# Tuning a helical minibinder against a DUF5615 protein

The target was a DUF5615 domain-containing protein from Solibacteraceae, and the sequence used may represent one domain of it.

Target sequence: MRRVLIDECINPRLAALLRLSMPDFSVETVRELGWTGEKDHVLVYRIRGRFEVFLTIDKGFEFEHDIENLPFGIVVLKTLNNQMSSYERLLADLVQQIECVCPGLVVHVTDPKC

The site comprised two helical stretches. One presented Ala16, Leu17, Leu20 and Ser21, with Pro23 in the adjoining loop. The other presented Glu88, Arg89, Leu91, Ala92, Val95, Gln96 and Glu99. A 64-residue minibinder met this surface with two helices of its own.

Starting binder sequence: NEIPALLRIYRAITRAIRAIERASGGPRNMSRKAKKKRKKLQRMRAKVFRRLMKILRKRLAELQ

Modelled complex:
Amino acid sequence: MRRVLIDECINPRLAALLRLSMPDFSVETVRELGWTGEKDHVLVYRIRGRFEVFLTIDKGFEFEHDIENLPFGIVVLKTLNNQMSSYERLLADLVQQIECVCPGLVVHVTDPKC
Amino acid sequence: NEIPALLRIYRAITRAIRAIERASGGPRNMSRKAKKKRKKLQRMRAKVFRRLMKILRKRLAELQ
């Protein structure tokens, strides 16, 4: 079972959407865990050994860390806006990348309307 | 559960569209026959998406 962490800047309704779409996965949010406002390196430390996938909108995250040595994969989400319709358009690709991303890799899921 | 099944169908159609584009040497090189086949697949995918969104939005509303 893959354990997925959703970054704090992402609309929390995306968690519900992903739980319905991937019922065999564990989906949690930074907000639900009480980790809001943590520095990136603290967040990375806490993700280790607890989550296989980190979902974020922060494209800078991959340049600030030694990504290749992380024991989790990163999915960077680029949407037109933070509305549910944007996530719905991306859902199939997003689910596929979450299912498939490997530790130490970064994959991007981009709204074609961007 | 219908939602994961519909997502799998959506992705399978997307793979079929990409396969036609690759066999043509890219989307800019497609014959009229290949474009017609892609358009049919795109319409099928749009129908799957609409059904998926209908079910998803109902289930999300039930969680509220």

All structures and binding outcomes here were computed rather than measured. Each variant was built on the baseline, meaning the best design up to that point, and compared with it. Mutations always refer to the binder.

## Around the target's Ala92 and Glu88

The first variant, Pro4Val/Arg11Ala/Ile20Val/Leu52Asn, showed about the same predicted affinity as the starting design, which remained the baseline. In helix 1, Arg11 had lain against the target's Ala92 and Gln96 and formed a salt bridge with Glu99, whereas alanine only grazed Gln96. Val4 took over proline's contact with the target's Pro23. Binder positions 20 and 52 made no lasting contact before or after.

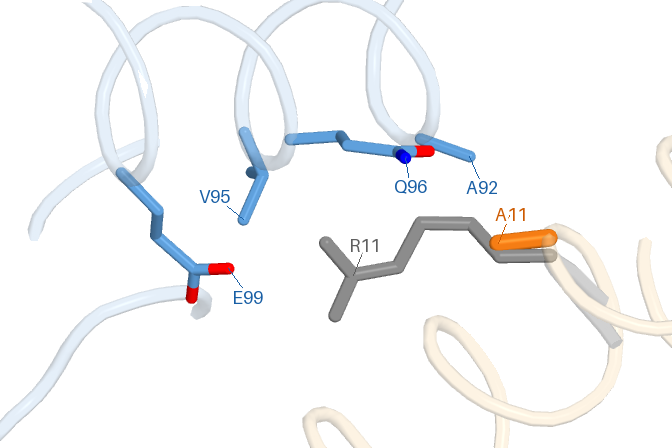
Arg11Ala near the target's Ala92, Gln96 and Glu99, with the old side chain in gray, the new one in orange and target residues in blue. Each close-up shows one of several predicted models, with close polar atoms joined by dashes; the description keeps to bonds found in a majority of the models.

The Arg11Ala variant, tested alone, was predicted to keep the baseline's affinity and was not retained. The bridge to the target's Glu99 again disappeared. An exposed ion pair may earn little, because both charges give up some water and the long arginine gives up flexibility.

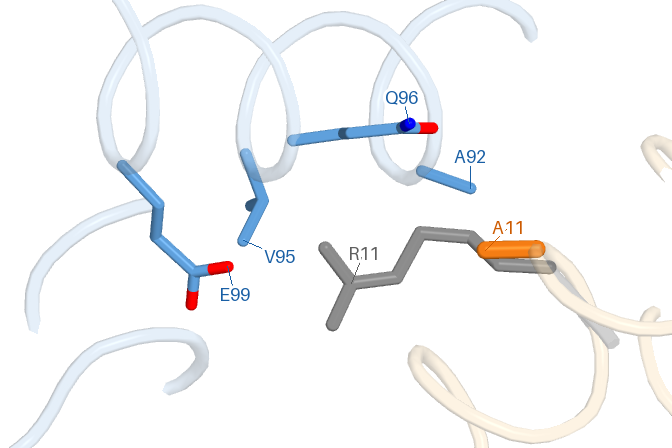
Arg11Ala beside the target's Ala92, Val95, Gln96 and Glu99.

With Met53Leu engineered into helix 2, the binder was an essentially unchanged partner in the predictions, so methionine stayed. Both side chains rested on the target's Glu88, whose carbon stem could presumably accommodate either.

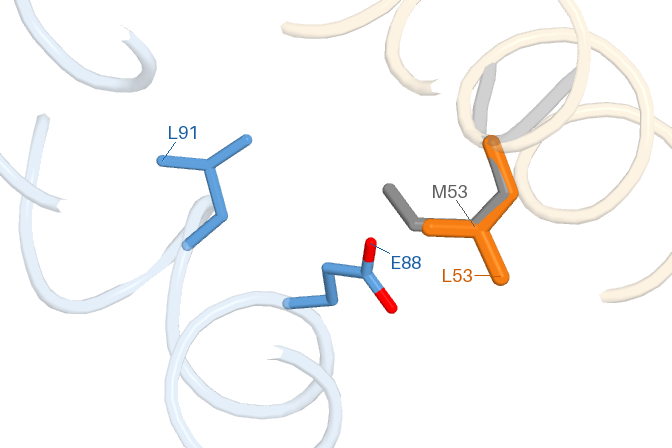
Met53Leu with the target's Glu88 and Leu91.

With Arg11Gln, the binder's modelled hold on the target tightened, and this became the baseline. Glutamine gave up the Glu99 salt bridge and formed a hydrogen bond to the backbone of the target's Ala92. Since alanine had brought no gain, the benefit probably came from what the amide added. A backbone partner is also held more firmly in place than a surface side chain.

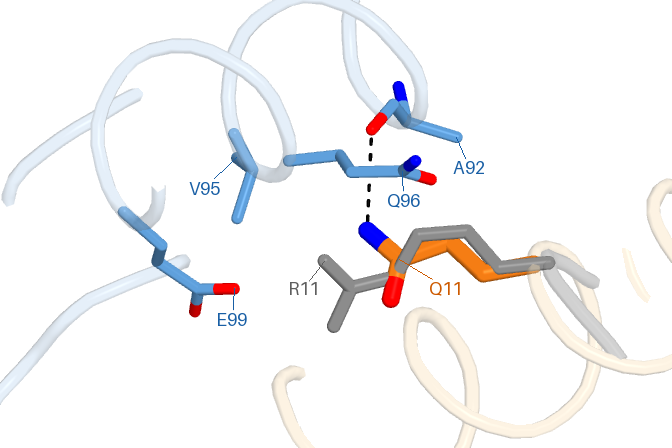
Arg11Gln facing the target's Ala92, Val95, Gln96 and Glu99.

With Gln11Arg/Ala23Gln/Gln42Glu/Phe49Trp, the binder appeared to bind about as tightly in the model, and the baseline stood. Arg11 traded the backbone bond for the Glu99 bridge and a hydrogen bond to the target's Gln96. Trp49 lay on Glu88 as phenylalanine had, while binder positions 23 and 42 stayed clear of the target. The binder's Leu7 shifted its contact from Ser21 to Val95. Restoring arginine might have been expected to cost something, and the contacts did not show what offset it.

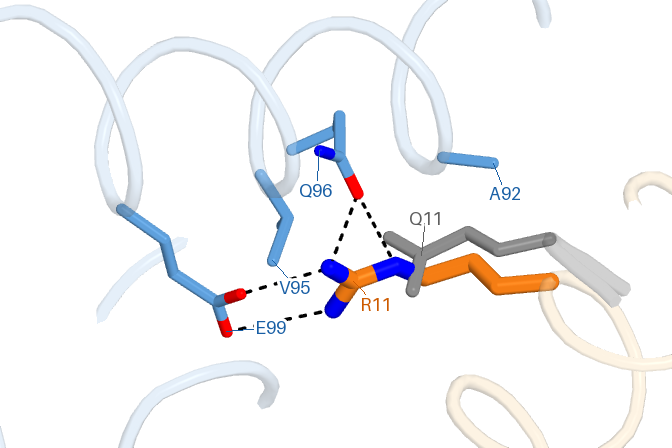
Gln11Arg alongside the target's Ala92, Gln96 and Glu99.

## Across both helices, from the target's Pro23 to Leu20

When Pro4Val/Phe49His/Arg57His/Leu63Gln went into the binder, predicted affinity rose, and all four mutations were carried forward. His57 replaced a salt bridge to the target's Glu88 with a hydrogen bond and packing against the same residue. His49 only brushed Glu88 and Arg89, Val4 kept the Pro23 contact, and position 63 remained marginal. Elsewhere, the binder's Arg8 gained a bridge to Glu99, while Ile3 lost touch with Ser21 and Leu60 with Leu17. Histidine's compact polar ring may have suited Glu88, but no single mutation could be credited.

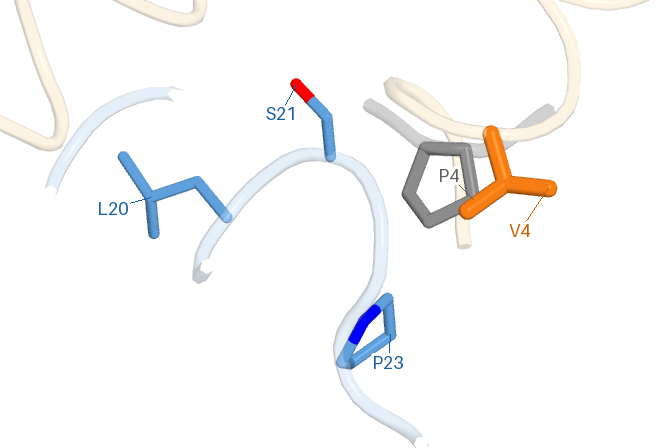
Pro4Val near the target's Leu20, Ser21 and Pro23.

For Val4Leu/Arg8Met/Leu60Tyr/Gln63Ile, predicted affinity was sharply down, and the variant was dropped. No reliable bound arrangement emerged, so only the old contacts could be read. Methionine could not replace Arg8's charge pairing with the target's Glu99, and tyrosine brought a large ring to where Leu60 had fitted against Ala16 and Leu20. Either could have mattered, as could the changes at Val4, on Pro23, and at the peripheral Gln63.

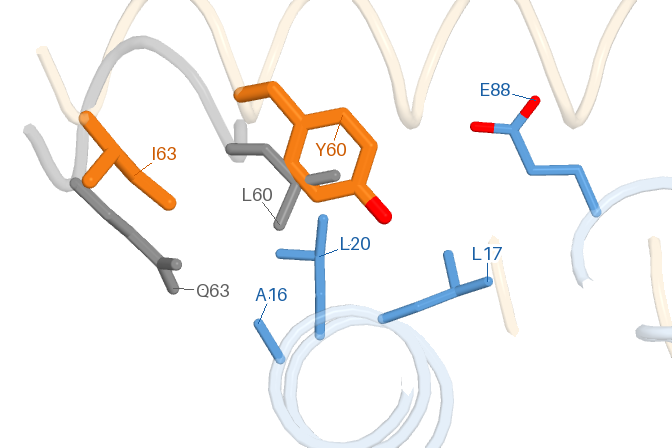
Leu60Tyr and Gln63Ile with the target's Ala16, Leu17 and Leu20.

The Ile3Val/Leu7Ile/Gln11Asn/Met53Tyr variant was predicted to lose much of its affinity and was discarded. It too lacked a trustworthy pose. In the baseline, Ile3 had touched the target's Leu20, Leu7 had nestled among Ser21, Leu91 and Ala92, and Met53 had lain on Glu88. Asparagine, a carbon shorter than glutamine, may have fallen short of the Ala92 backbone, but the simultaneous changes in size and branching left the cause open.

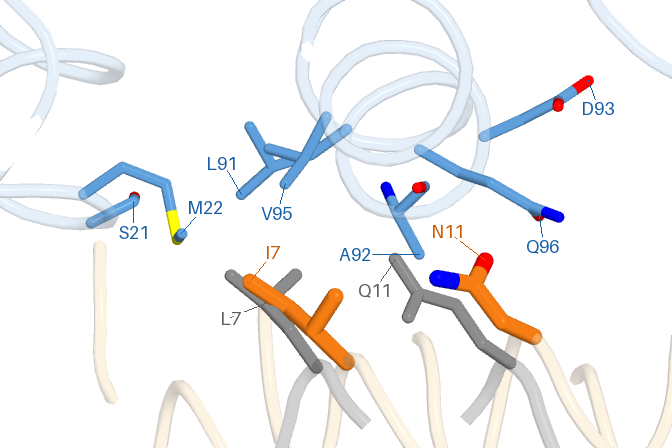
Leu7Ile and Gln11Asn among the target's Ser21, Leu91, Ala92 and Gln96.

With only Leu60Phe introduced, the target was predicted to find the binder a far looser partner, and leucine stayed. The ring kept the contacts with the target's Ala16 and Leu20 and even reached Leu17, and the binder's Ile3 regained Ser21. However, Arg59 came off Leu20 and Gln11 stopped packing on Ala92. The rigid ring probably disturbed how the whole binder was seated. Touching more of the target did not imply a better fit.

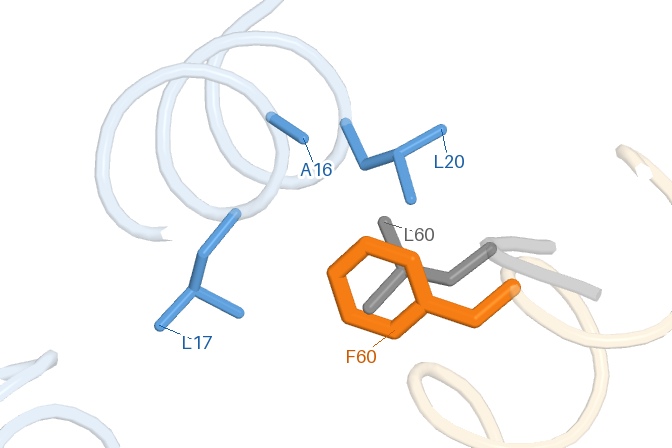
Leu60Phe against the target's Ala16, Leu17 and Leu20.

With Ile3Trp/Leu7His/Gln11Leu/Leu60Met, the computed hold loosened greatly, leaving the baseline in place. Trp3 left the target's Leu20 for Ser21, Met22 and Val95. His7 bonded to the Ala92 backbone but lost Ser21 and Leu91. Leu11, unable to make glutamine's bond, lay on Gln96, and Met60 retained only Leu20. The binder's Val4 and Arg8 lost Pro23 and Glu99, respectively. New contacts from its Met53, Leu56 and Arg59 evidently did not compensate for what looked like a shifted interface.

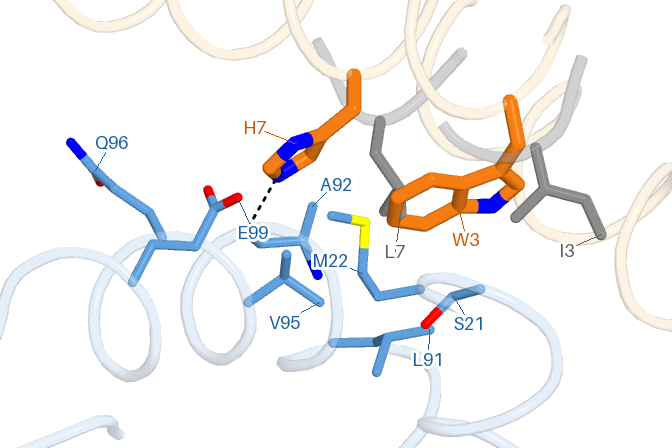
Leu7His and Ile3Trp near the target's Ser21, Met22, Ala92 and Val95.

With Leu7Ile/Tyr10Phe/Gln11Arg/Leu60Ala, the binder appeared to bind far less tightly in the model and was set aside. No dependable pose was found. Binder positions 7, 10 and 11 had all met the target's Ala92, so that patch was altered from several sides. Alanine at 60 also removed most of the side chain that had covered the target's Ala16 and Leu20, a plausible but unisolated cause.

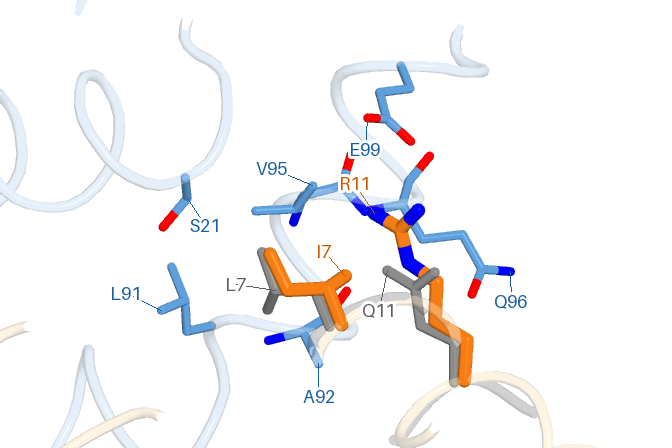
Leu7Ile and Gln11Arg, laid onto the earlier design's pose, with the target's Ser21, Leu91, Ala92 and Glu99.

## The end of helix 2 and the surroundings of Ala92

When Gln63Leu was put into the binder, predicted affinity held about level, and glutamine was kept. Gln63 had skimmed the target's Ala16 and Leu20, and leucine skimmed only Leu20. This position, next to the binder's C-terminus, seemed too peripheral for polarity to matter much.

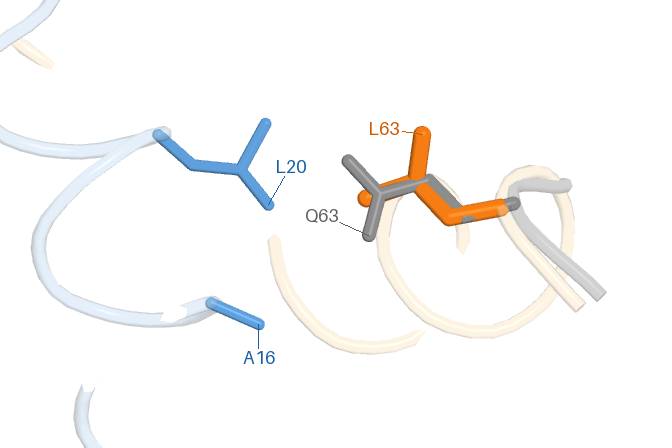
Gln63Leu beside the target's Ala16 and Leu20.

For Tyr10Glu, predicted affinity was up, and the variant became the baseline. Both side chains packed on the target's Ala92, so the contacts did not explain the gain. Glutamate may have complemented the target's nearby Arg89 or eased repulsion within this strongly basic binder, although no salt bridge to the target was seen from this position.

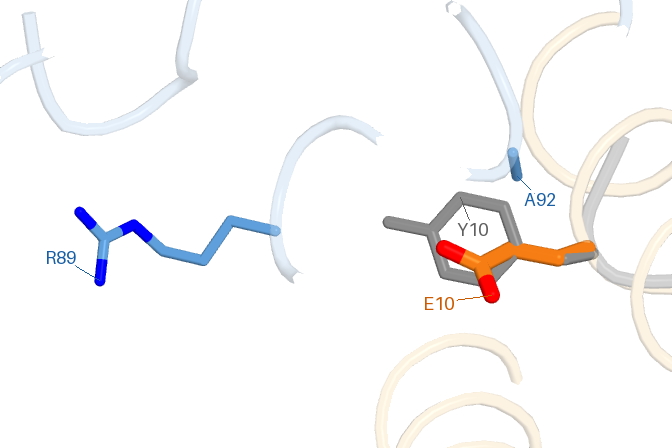
Tyr10Glu with the target's Arg89 and Ala92.

The Leu7Ile/Arg15Ala/His57Tyr/Gln63Leu variant was predicted to roughly match the baseline's affinity and was not adopted. Ile7 kept the target's Ser21, Ala92 and Val95 but lost Leu91. Tyr57 preserved the hydrogen bond and packing with Glu88 and also reached Leu17. Ala15 gave up a faint touch on Gln96, and position 63 stayed marginal. Isoleucine at 7 was thus tolerable in this company, making it unlikely to be the sole cause of the earlier large drops.

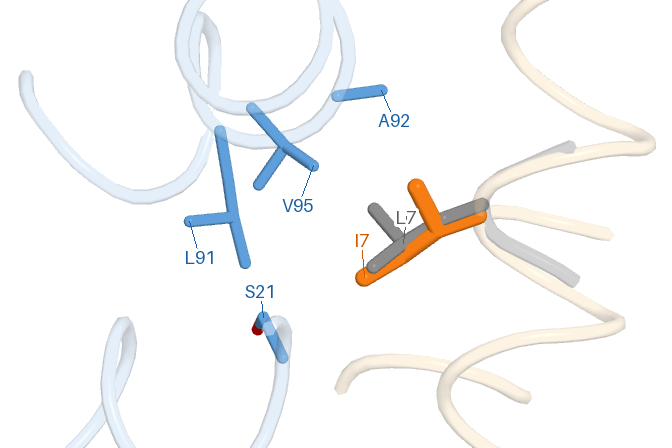
Leu7Ile among the target's Ser21, Leu91, Ala92 and Val95.

With Arg59Gln built in, the binder was predicted to be much the same partner for the target, so arginine remained. Arg59 had rested on the target's Leu20, which glutamine scarcely reached. That contact was apparently dispensable, perhaps because the binder's Leu56 and Leu60 already covered the same leucine.

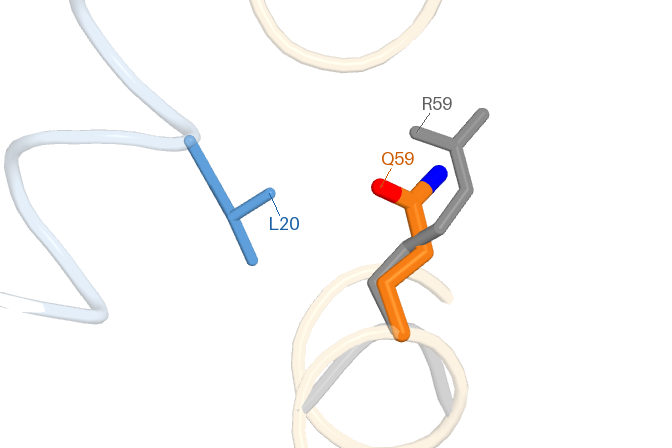
Arg59Gln next to the target's Leu20.

With Leu7Ile/Gln11Ala/Ala16Arg/Gln63Leu, the modelled hold loosened, and the variant was not kept. Ala11 still touched the target's Gln96 but lost both the bond and the packing with Ala92, while Ile7 again missed Leu91. The binder's Arg16 made no stable contact, and Leu63 only grazed Leu20. New links from the binder's Arg15 to Gln96 and from Arg18 to Asp93 did not make up the difference. Because Leu7Ile and Gln63Leu had been tolerated together, losing Gln11 was the likeliest cause, though it was not isolated.

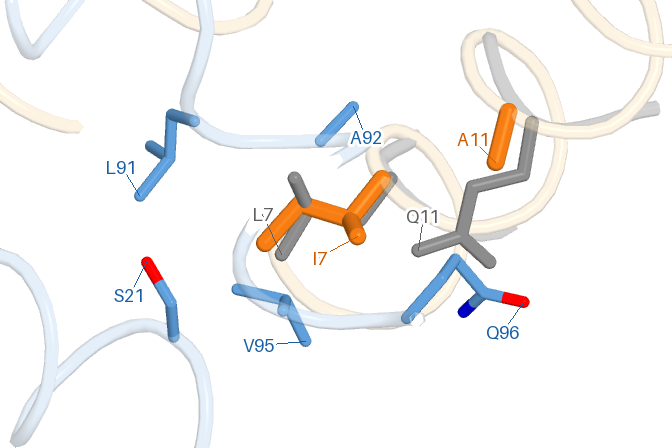
Leu7Ile and Gln11Ala with the target's Ser21, Leu91, Ala92 and Gln96.

## The whole interface

The best design overall carried Pro4Val/Tyr10Glu/Arg11Gln/Phe49His/Arg57His/Leu63Gln. It was predicted to bind far better than the starting design, with a confidently modelled interface.

Final binder sequence: NEIVALLRIEQAITRAIRAIERASGGPRNMSRKAKKKRKKLQRMRAKVHRRLMKILHKRLAEQQ

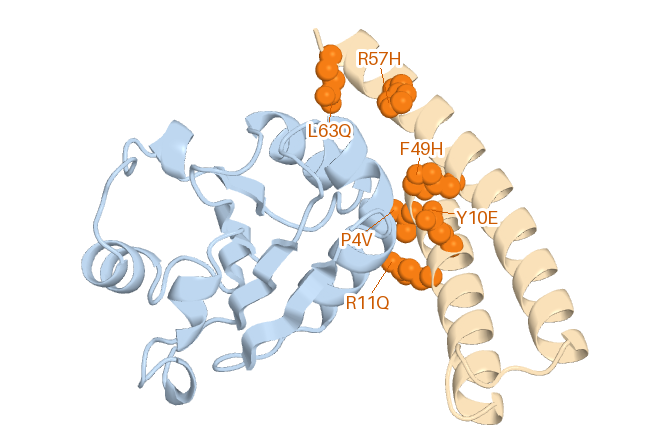
The final complex, with the target in pale blue, the binder in pale orange and side chains that differ from the start as orange spheres.

On helix 1, the predictions favored glutamine at 11, bonded to the backbone of the target's Ala92, and glutamate over tyrosine at 10. The best design paired these with aliphatic residues: Leu7 among the target's Ser21, Leu91, Ala92 and Val95, Ile3 on Leu20, and Val4 on Pro23. Its Arg8 supplied the bridge to Glu99, though that contribution was never tested alone.

On helix 2, the predictions favored leucine at 60, covering the target's Leu20 together with Leu56, which was never varied. Against the target's Glu88, methionine or leucine served at 53, and a hydrogen-bonding ring, histidine or possibly tyrosine, suited 57. Positions 59 and 63 accepted the alternatives tried singly.

The clearest thing to avoid was phenylalanine at 60, and every other replacement there also belonged to a variant with much weaker predicted binding. Remodelling positions 3, 7 and 11 together likewise fared badly. Overall, the predictions favored moderately sized nonpolar side chains and well-placed hydrogen bonds over added bulk.